The target was an acyl-CoA thioesterase from unclassified Candidatus Eisenbacteria, with the sequence: MHSTLLRVTYADTDRMGFVYYGHYLRWFEIGRAEMIRSLGMSYLEMEEAGVSLPVLEAQCRYLKPARYDDAIAVETGVADLGRASVAFGYRVLRAGEEGPLALGRTEHCFMGRDGRPVRPPAAIAEILDRAPRSSVPWGPRAGQPETPTDRSSRTPRGGKAGVPRG

The starting design was an 89-residue minibinder: MRAYLRVLSQEGRHLEVEFPDLHIYVEVDIEERGVVVVIRVLSSEREVIEEFDRMMREGRLFEIARQAAEELFRRLGIDPEEYLREVAQ

Computed backbone of the complex, before any changes:
């Protein structure tokens, strides 16, 4: 998996001491963006080429709280690659500690300028084919939460193999 | 298109809320050693997908997940600070 290094700031913590806050979701975004950039393309370059990658689903399992000034590694990999979709897996680690602070998954569609789903252009597909794979067991096929994922089966896009549909 | 929020389901350690007109869902489960959050949109309409993406980036959907978690902790009689200390062990 690709590794992105961060330092937890006061703005990253919340009043409950959990990191439910959009900061883990923001950390996931940073991780996937840096992974893709390391393979030769930025999100901005992709959008300028007429393809966007909106999030359709985000899942996070919060296991341990992050604390101010923690040294964090966000590990990112491709979890699934569909015809017009991609999923990423995430693992949030604290330096010198066993086990993750959080596990995550995001599901995305490739969207063209007209707002319709598209197949990724060959350059983007090649980048995602070369990307590190996620070893994080998360989602409808492997280790999914039993109750919440039943309702996620009604996704508006294909490419989430094994997600139950209602 | 209406952007109002309502409880979709509430059972035990689970709470799901929705924006029914946008087909946006936020689910929270409080497990023994961790909290699971799922946020999703079940629409293929461009305007809805773009709104969802914007709400995600602005942190609005996370704030709803936080409020749902706080409601669950309150309903279960669980002190969030104590829970966090127990999980951190």
């Amino acid at each position: 998996m690709h590794s992105t290094l961060l330092r937890v700031t006061y703005a990253d913590t919340d009043r409950m001491g959990f990191v439910y806050y959009g900061h883990y979701l923001r950390w996931f975004e940073i991780g996937r963006a840096e992974m893709i950039r390391s393979l030769g393309m930025s999100y901005l370059e992709m959008e300028e080429a007429g393809v966007s990658l909106p999030v359709l689903e985000a899942q996070c399992r919060y296991l341990k709280p992050a604390r101010y000034d923690d040294a964090i590694a966000v590990e990112t990999g491709v979890a699934d690659l569909g015809r017009a979709s991609v999923a990423f897996g995430y693992r949030v680690l604290r330096a010198g500690e066993e086990g993750p602070l959080a596990l995550g998954r995001t599901e995305h569609c490739f969207m063209g300028r007209d707002g319709r789903p598209v197949r990724p252009p060959a350059a983007i597909a090649e980048i995602l084919d070369r990307a590190p794979r996620s070893s994080v067991p998360w989602g409808p096929r492997a280790g999914q939460p039993e109750t919440p994922t039943d309702r996620s089966s009604r996704t508006p896009r294909g490419g989430k193999a094994g997600v139950p549909r209602g | 298109m209406r952007a109002y929020l309502r409880v979709l389901s509430q059972e035990g350690r689970h709470l799901e809320v929705e924006f029914p007109d946008l087909h946006i869902y936020v689910e929270v489960d409080i497990e023994e050693r961790g909290v699971v959050v799922v946020i999703r949109v079940l629409s293929s309409e461009r305007e809805v997908i773009e709104e969802f993406d914007r709400m995600m980036r602005e942190g609005r959907l996370f704030e709803i997940a936080r409020q749902a978690a706080e409601e669950l902790f309150r309903r279960l009689g669980i002190d969030p600070e104590e829970y966090l200390r127990e999980v951190a062990q």

The site centred on an exposed strand of the target, running through Leu56 to Tyr62. In the starting model the binder laid its fourth strand alongside, so that its Val35, Val37, Ile39 and Val41 formed backbone hydrogen bonds with target Tyr62, Cys60, Ala58 and Leu56, respectively. From the binder's first helix, Ile49 and Phe52 covered a nonpolar patch made of target Pro54, Val55, Leu56 and Met111. Binder Glu31 formed a salt bridge with target Arg61, and the second helix rested near target Tyr20 and Gly22. All structures and effects described here were computed, and none was confirmed by experiment.

The first mutant combined Arg33 to Leu with Ser43 to Pro, and the predicted verdict was detrimental. Both positions lay in binder loops. Residue 33 only grazed target Leu63 before and after, and residue 43 had no lasting contact in either form, so local contacts did not explain the loss. The binder did shift on the target, possibly because proline restricted the backbone just beyond the pairing strand. The starting design remained the parent sequence, the best so far and the basis for the next mutant.

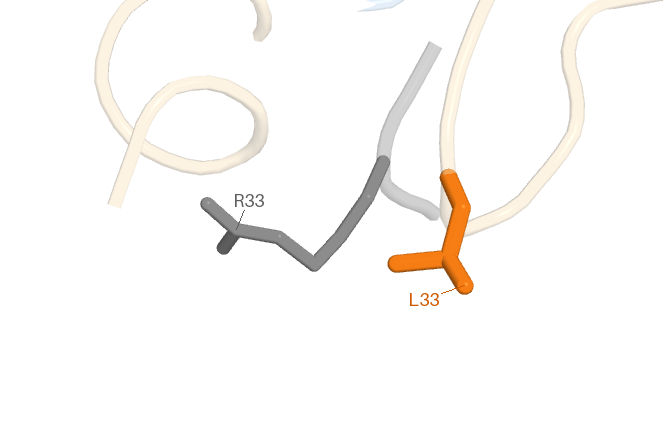
Arg33 to Leu, with the old side chain gray and the new one orange; target residues, blue in the close-ups, were too distant to be drawn here. The close-ups each come from a single predicted structure, whose polar contacts are dashed; some don't hold up in repeat predictions, and the text doesn't count them.

Carrying Ser9 to Asn and Val37 to Lys, the binder formed a predicted interaction far weaker than that of the parent sequence. Residue 9, in the first strand, made no steady contact either way. Val37 had paired with the backbone of target Cys60 and leaned against Tyr62, whereas the lysine kept neither contact and the binder adopted a different pose. A long, charged side chain in the middle of the pairing strand was the likelier cause, although it was not tested alone.

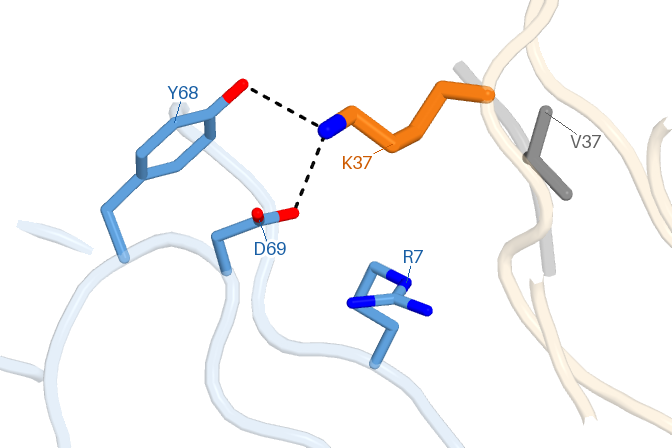
Val37 to Lys, with the old binder laid onto the new pose, and target Arg7, Tyr68 and Asp69.

The Phe52 to Tyr mutant was predicted to leave the binder less able to bind the target. Either ring lay against target Val55 and Leu56, but with tyrosine present, binder Ile49 lost its contact with Leu56. The added hydroxyl may have fitted poorly on this nonpolar surface and disturbed the packing nearby. Phenylalanine was retained.

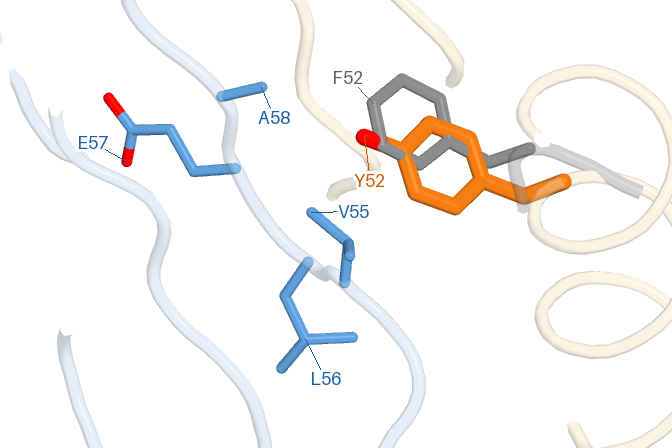
Phe52 to Tyr, beside target Val55, Leu56, Glu57 and Ala58.

In the mutant Glu16 to Asp, predicted target binding was greatly enhanced. The glutamate, on the binder's second strand, had lacked a steady partner, while the aspartate formed a hydrogen bond to the backbone of target Arg157. As the pose adjusted, binder Asp53 met target Val55 and binder Met56 met Leu25 and Val55, although binder Ile49 left target Met111. Since the charge was unchanged, the benefit probably came from the placement of the shorter side chain and the accompanying repacking. This mutant became the parent sequence.

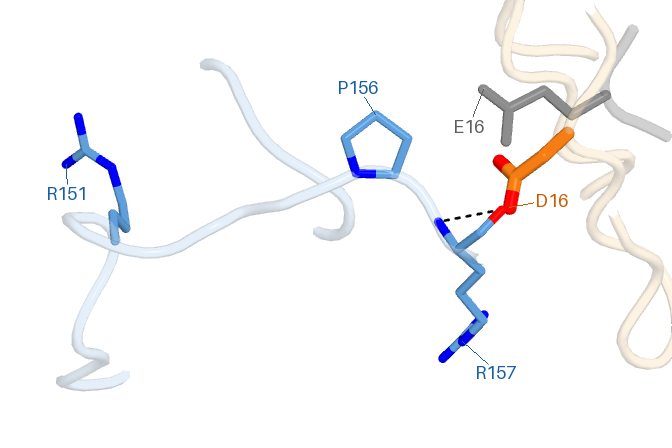
Glu16 to Asp, with target Arg151, Pro156 and Arg157.

When Asp16 to Leu and Leu84 to Ala were made together, modelled binding went down sharply. A leucine side chain cannot form hydrogen bonds, and the link to target Arg157 disappeared. Residue 84, in the third helix, still touched target Phe18. The binder shifted and picked up contacts with target Leu25 and Leu63, but its Asp53 and Met56 left target Val55, and its Arg57 lost a salt bridge to target Glu47. Removing the aspartate plausibly did much of the harm, though the alanine may have contributed.

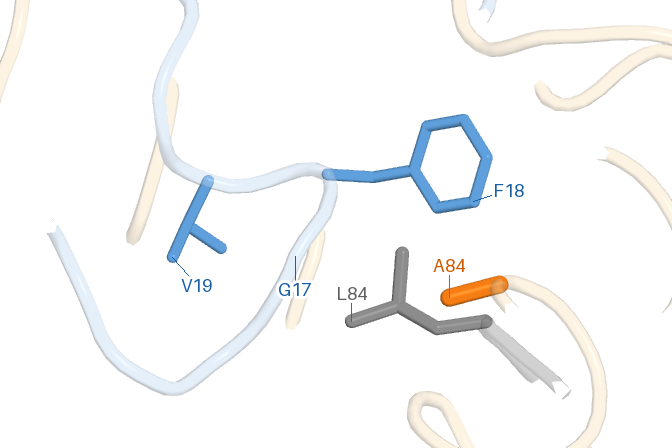
Leu84 to Ala, near target Gly17, Phe18 and Val19.

Leu84 to Met was assessed alone, and the computed verdict was inconsequential. With a shift in pose, the methionine lay against target Tyr20 and Tyr21 in place of Phe18. One nonpolar contact with aromatic surface seemed about as useful as another, and leucine stayed in the parent sequence.

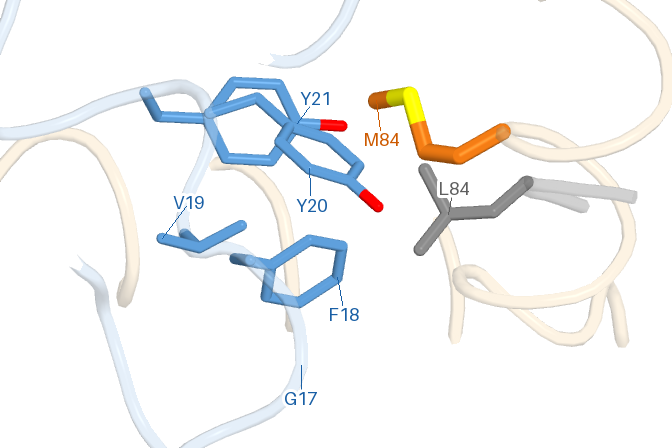
Leu84 to Met, along the target segment from Gly17 to Tyr21.

With Asp16 to Tyr and Val35 to Ile, the binder's modelled interaction was much weaker than that of the parent sequence. Ile35 kept the backbone pairing with target Tyr62 and added side-chain contact with Tyr21 and Tyr62. Tyr16, however, found no steady partner. In the shifted pose, binder Ile49 regained target Met111, while binder Tyr25 and Asp53 parted from target Pro156 and Val55, respectively. Both mutants that gave up Asp16 thus fared badly, which suggested a need for its small, polar side chain, though neither isolated it.

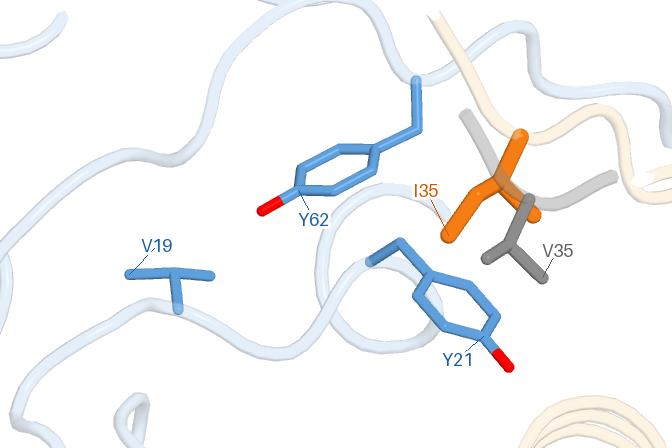
Val35 to Ile, with target Val19, Tyr21 and Tyr62.

The mutant combining Val36 to Leu with Phe62 to Asp was expected to leave the binder better able to bind the target. On the pairing strand, Leu36 kept the contact with target Arg61 and also reached Trp138 and Arg141. In the second helix, Phe62 had rested against target Tyr20, Gly22 and His23. Asp62 instead touched His23 and Leu25 and formed hydrogen bonds to the backbone of Tyr24, Leu25 and Arg26. Binder Met56 also gained target Thr106.

Target residues 24 to 26 began a helix, where backbone NH groups typically lack partners and a small carboxylate can cap them. Such capping offered a reasonable explanation, but its share could not be separated from that of the larger leucine. Both substitutions joined Asp16 in the parent sequence.

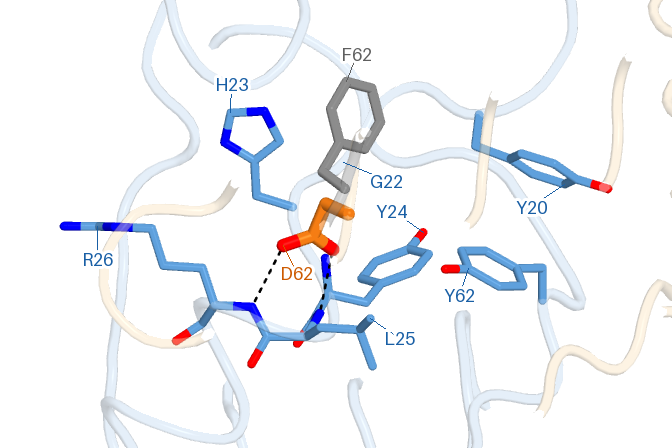
Phe62 to Asp, with target Tyr20, Gly22 through Arg26, and Tyr62.

In the mutant Gly59 to Asp, computed target binding was preserved. The loop glycine had only brushed target Arg26, whereas the aspartate lay against it and formed a hydrogen bond to His23. The pose shifted, bringing binder Glu50 onto target Met111. These additions may have been offset by the cost of stripping water from a carboxylate, and the substitution was not kept.

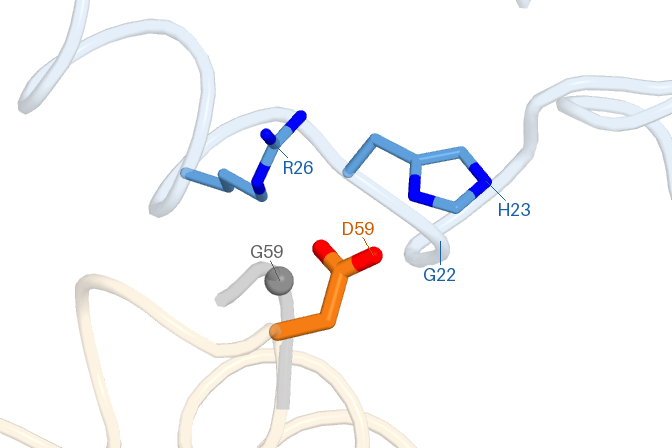
Gly59 to Asp, near target Gly22, His23 and Arg26.

When Glu31 to Val and Val41 to Ile were introduced, predicted binding stayed put. Val31, on the third strand, gave up the salt bridge and scarcely reached target Arg61. Ile41 held target Leu56 through both backbone and side chain, as valine had. Unless the substitutions offset each other, the salt bridge contributed little, as is common for ion pairs exposed to water.

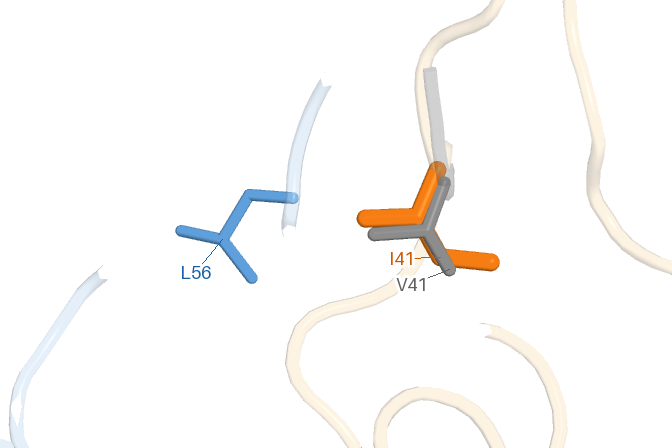
Val41 to Ile, beside target Leu56.

For Arg46 to Tyr with Glu70 to Gln, the predicted effect was negligible. Arg46, in the first helix, had formed a hydrogen bond to the backbone of target Arg113 and touched Gly115. Tyrosine kept Gly115 and traded the hydrogen bond for contact with Met111, apparently an even exchange. Residue 70, in the second helix, stayed at the fringe of target Phe18. The parent sequence was unchanged.

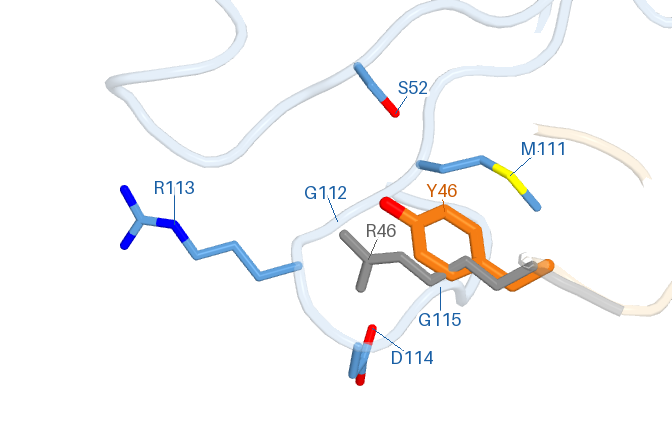
Arg46 to Tyr, with target Ser52 and Met111 through Gly115.

Carrying Arg33 to Val, the binder formed a modelled interaction that roughly matched that of the parent sequence. Either side chain only skimmed target Tyr62 and Leu63, so this loop seemed not to need its positive charge. That cast suspicion on Pro43 in the first mutant, although both the background and the replacement at position 33 had differed there.

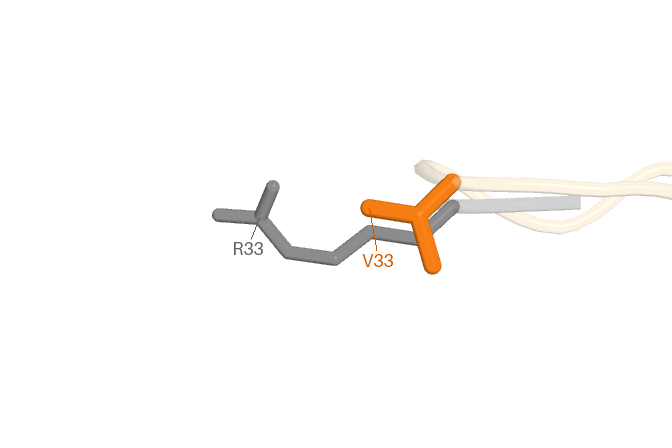
Arg33 to Val, with no target residue near enough to be drawn.

The mutant with Arg66 to Ala and Leu84 to Trp was predicted to leave the binder about as able to bind as before. In the second helix, Arg66 had hardly reached target Tyr20, and the alanine settled against Tyr21. Leu84 lay on target Val19 and Tyr20 in this parent sequence, while tryptophan spread across Tyr20, Tyr21 and Tyr62. A shift also brought binder Glu50 to target Met111 and binder Asp62 to target Gly22. The contacts did not explain why this broader packing brought no gain, and neither substitution was adopted.

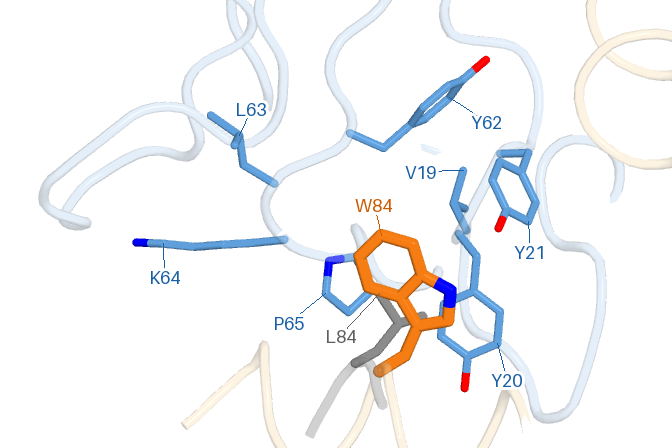
Leu84 to Trp, with target Val19 through Tyr21 and Tyr62 through Pro65.

In the mutant pairing Leu36 to Tyr with Arg85 to Glu, predicted binding was maintained. Tyr36 retained the contacts with target Arg61, Trp138 and Arg141, and added packing and a hydrogen bond with Gln59. Residue 85, in the third helix, had no steady contact with either charge. Leucine probably already supplied what was useful at position 36, and it remained.

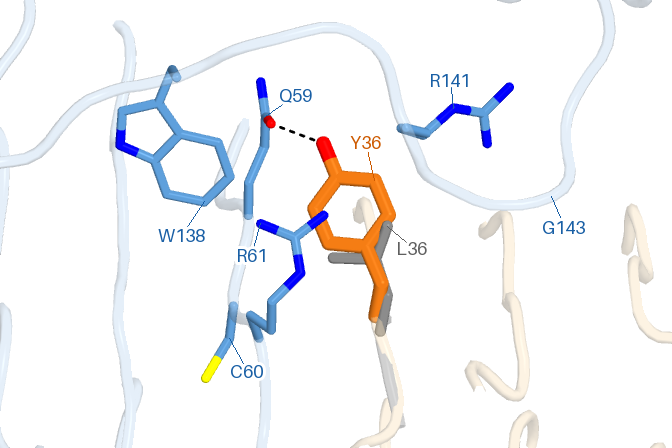
Leu36 to Tyr, among target Gln59, Arg61, Trp138 and Arg141.

On making Glu31 to Asp and Val41 to Leu, computed binding held level. The shorter acid still formed a salt bridge with target Arg61, and Leu41 kept both pairing and packing with target Leu56. A shift placed binder Asp62 against target Gly22 and binder Glu81 against target Met16, to no evident advantage. Both substitutions conserved the existing chemistry, and neither was carried forward.

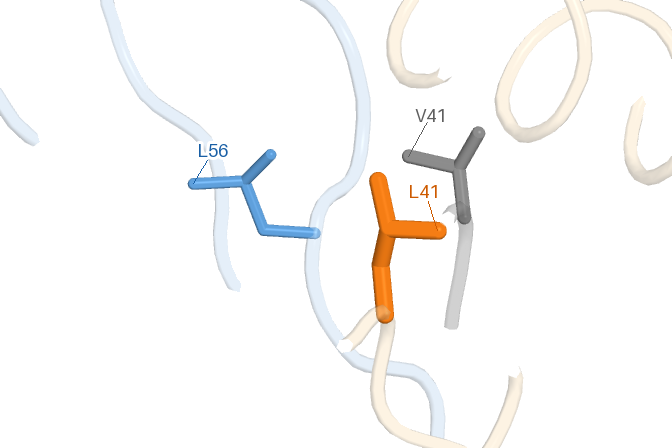
Val41 to Leu, beside target Leu56.

Val41 to Asn was assessed by itself and was predicted to be of little consequence. Asparagine lost the side-chain packing against target Leu56 but kept the backbone hydrogen bond. Elsewhere, binder Glu50 gained target Met111, and the salt bridge from binder Arg57 to target Glu47 lapsed. Since valine, isoleucine, leucine and asparagine all served, position 41 appeared to act mainly through its backbone. Valine was retained.

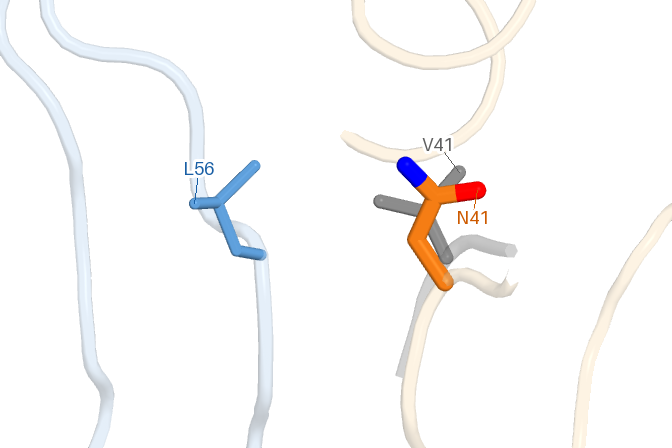
Val41 to Asn, beside target Leu56.

Bearing Asp53 to Glu, the binder had a predicted interaction on a par with that of the parent sequence. Both acids formed a hydrogen bond from the first helix to the backbone of target Val55. The longer glutamate reached a salt bridge with target Arg32, but it approached the like charge of Glu29 and gave up packing against Pro54 and Val55. Binder Met56 also lost target Thr106. Gains and losses presumably cancelled, and aspartate stayed.

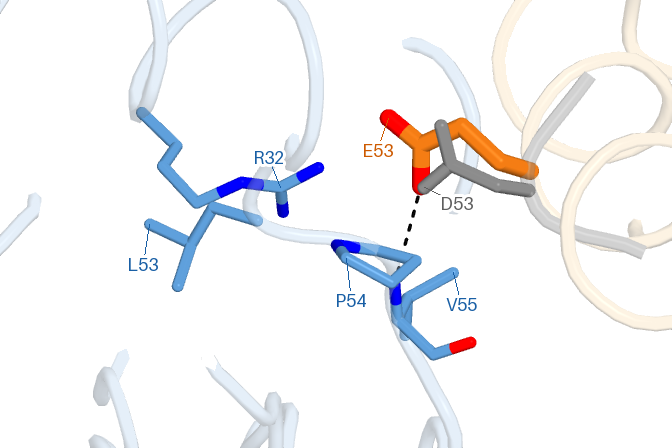
Asp53 to Glu, with target Arg32, Leu53, Pro54 and Val55.

The best design overall carried Glu16 to Asp, Val36 to Leu and Phe62 to Asp. It ranked far above the start in predicted binding, and its interface was modelled with confidence. Its sequence was: MRAYLRVLSQEGRHLDVEFPDLHIYVEVDIEERGVLVVIRVLSSEREVIEEFDRMMREGRLDEIARQAAEELFRRLGIDPEEYLREVAQ

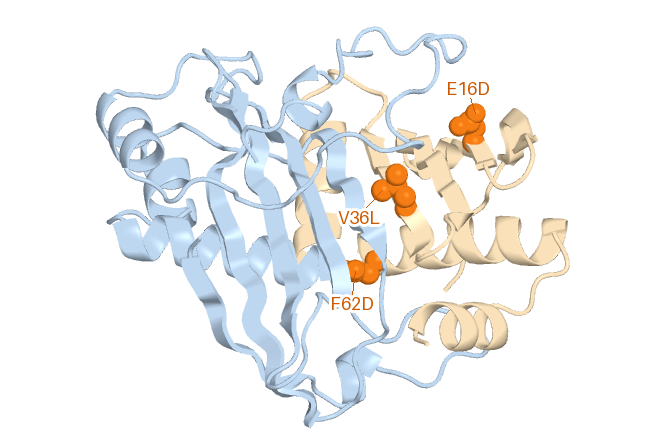
The whole final complex, with the target pale blue, the binder pale orange and the side chains that differ from the start as orange spheres.

The predictions favored a binder that paired its backbone at positions 35, 37, 39 and 41 with the target strand from Leu56 to Tyr62. Position 37 appeared to suit a compact nonpolar side chain, whereas 41 was permissive. Alongside, binder Ile49, Phe52 and Met56 supplied nonpolar cover around target Val55 and Leu56, and an acid at 53 bonded to the backbone of Val55. Aspartate at 62, facing the start of a target helix, was favored jointly with leucine at 36, where tyrosine also served. Aspartate at 16 gave the clearest single gain, although its bond to target Arg157 was not among the final model's steady contacts, so its role may have been partly indirect.

The predictions disfavored tyrosine at 52 and, on the less certain evidence of paired substitutions, lysine at 37, proline at 43, and leucine or tyrosine at 16. Additional contacts at binder positions 59, 66 and 84 brought no clear benefit. The preferred design combined intact strand pairing and close nonpolar packing with short acidic side chains placed where the target exposed its backbone.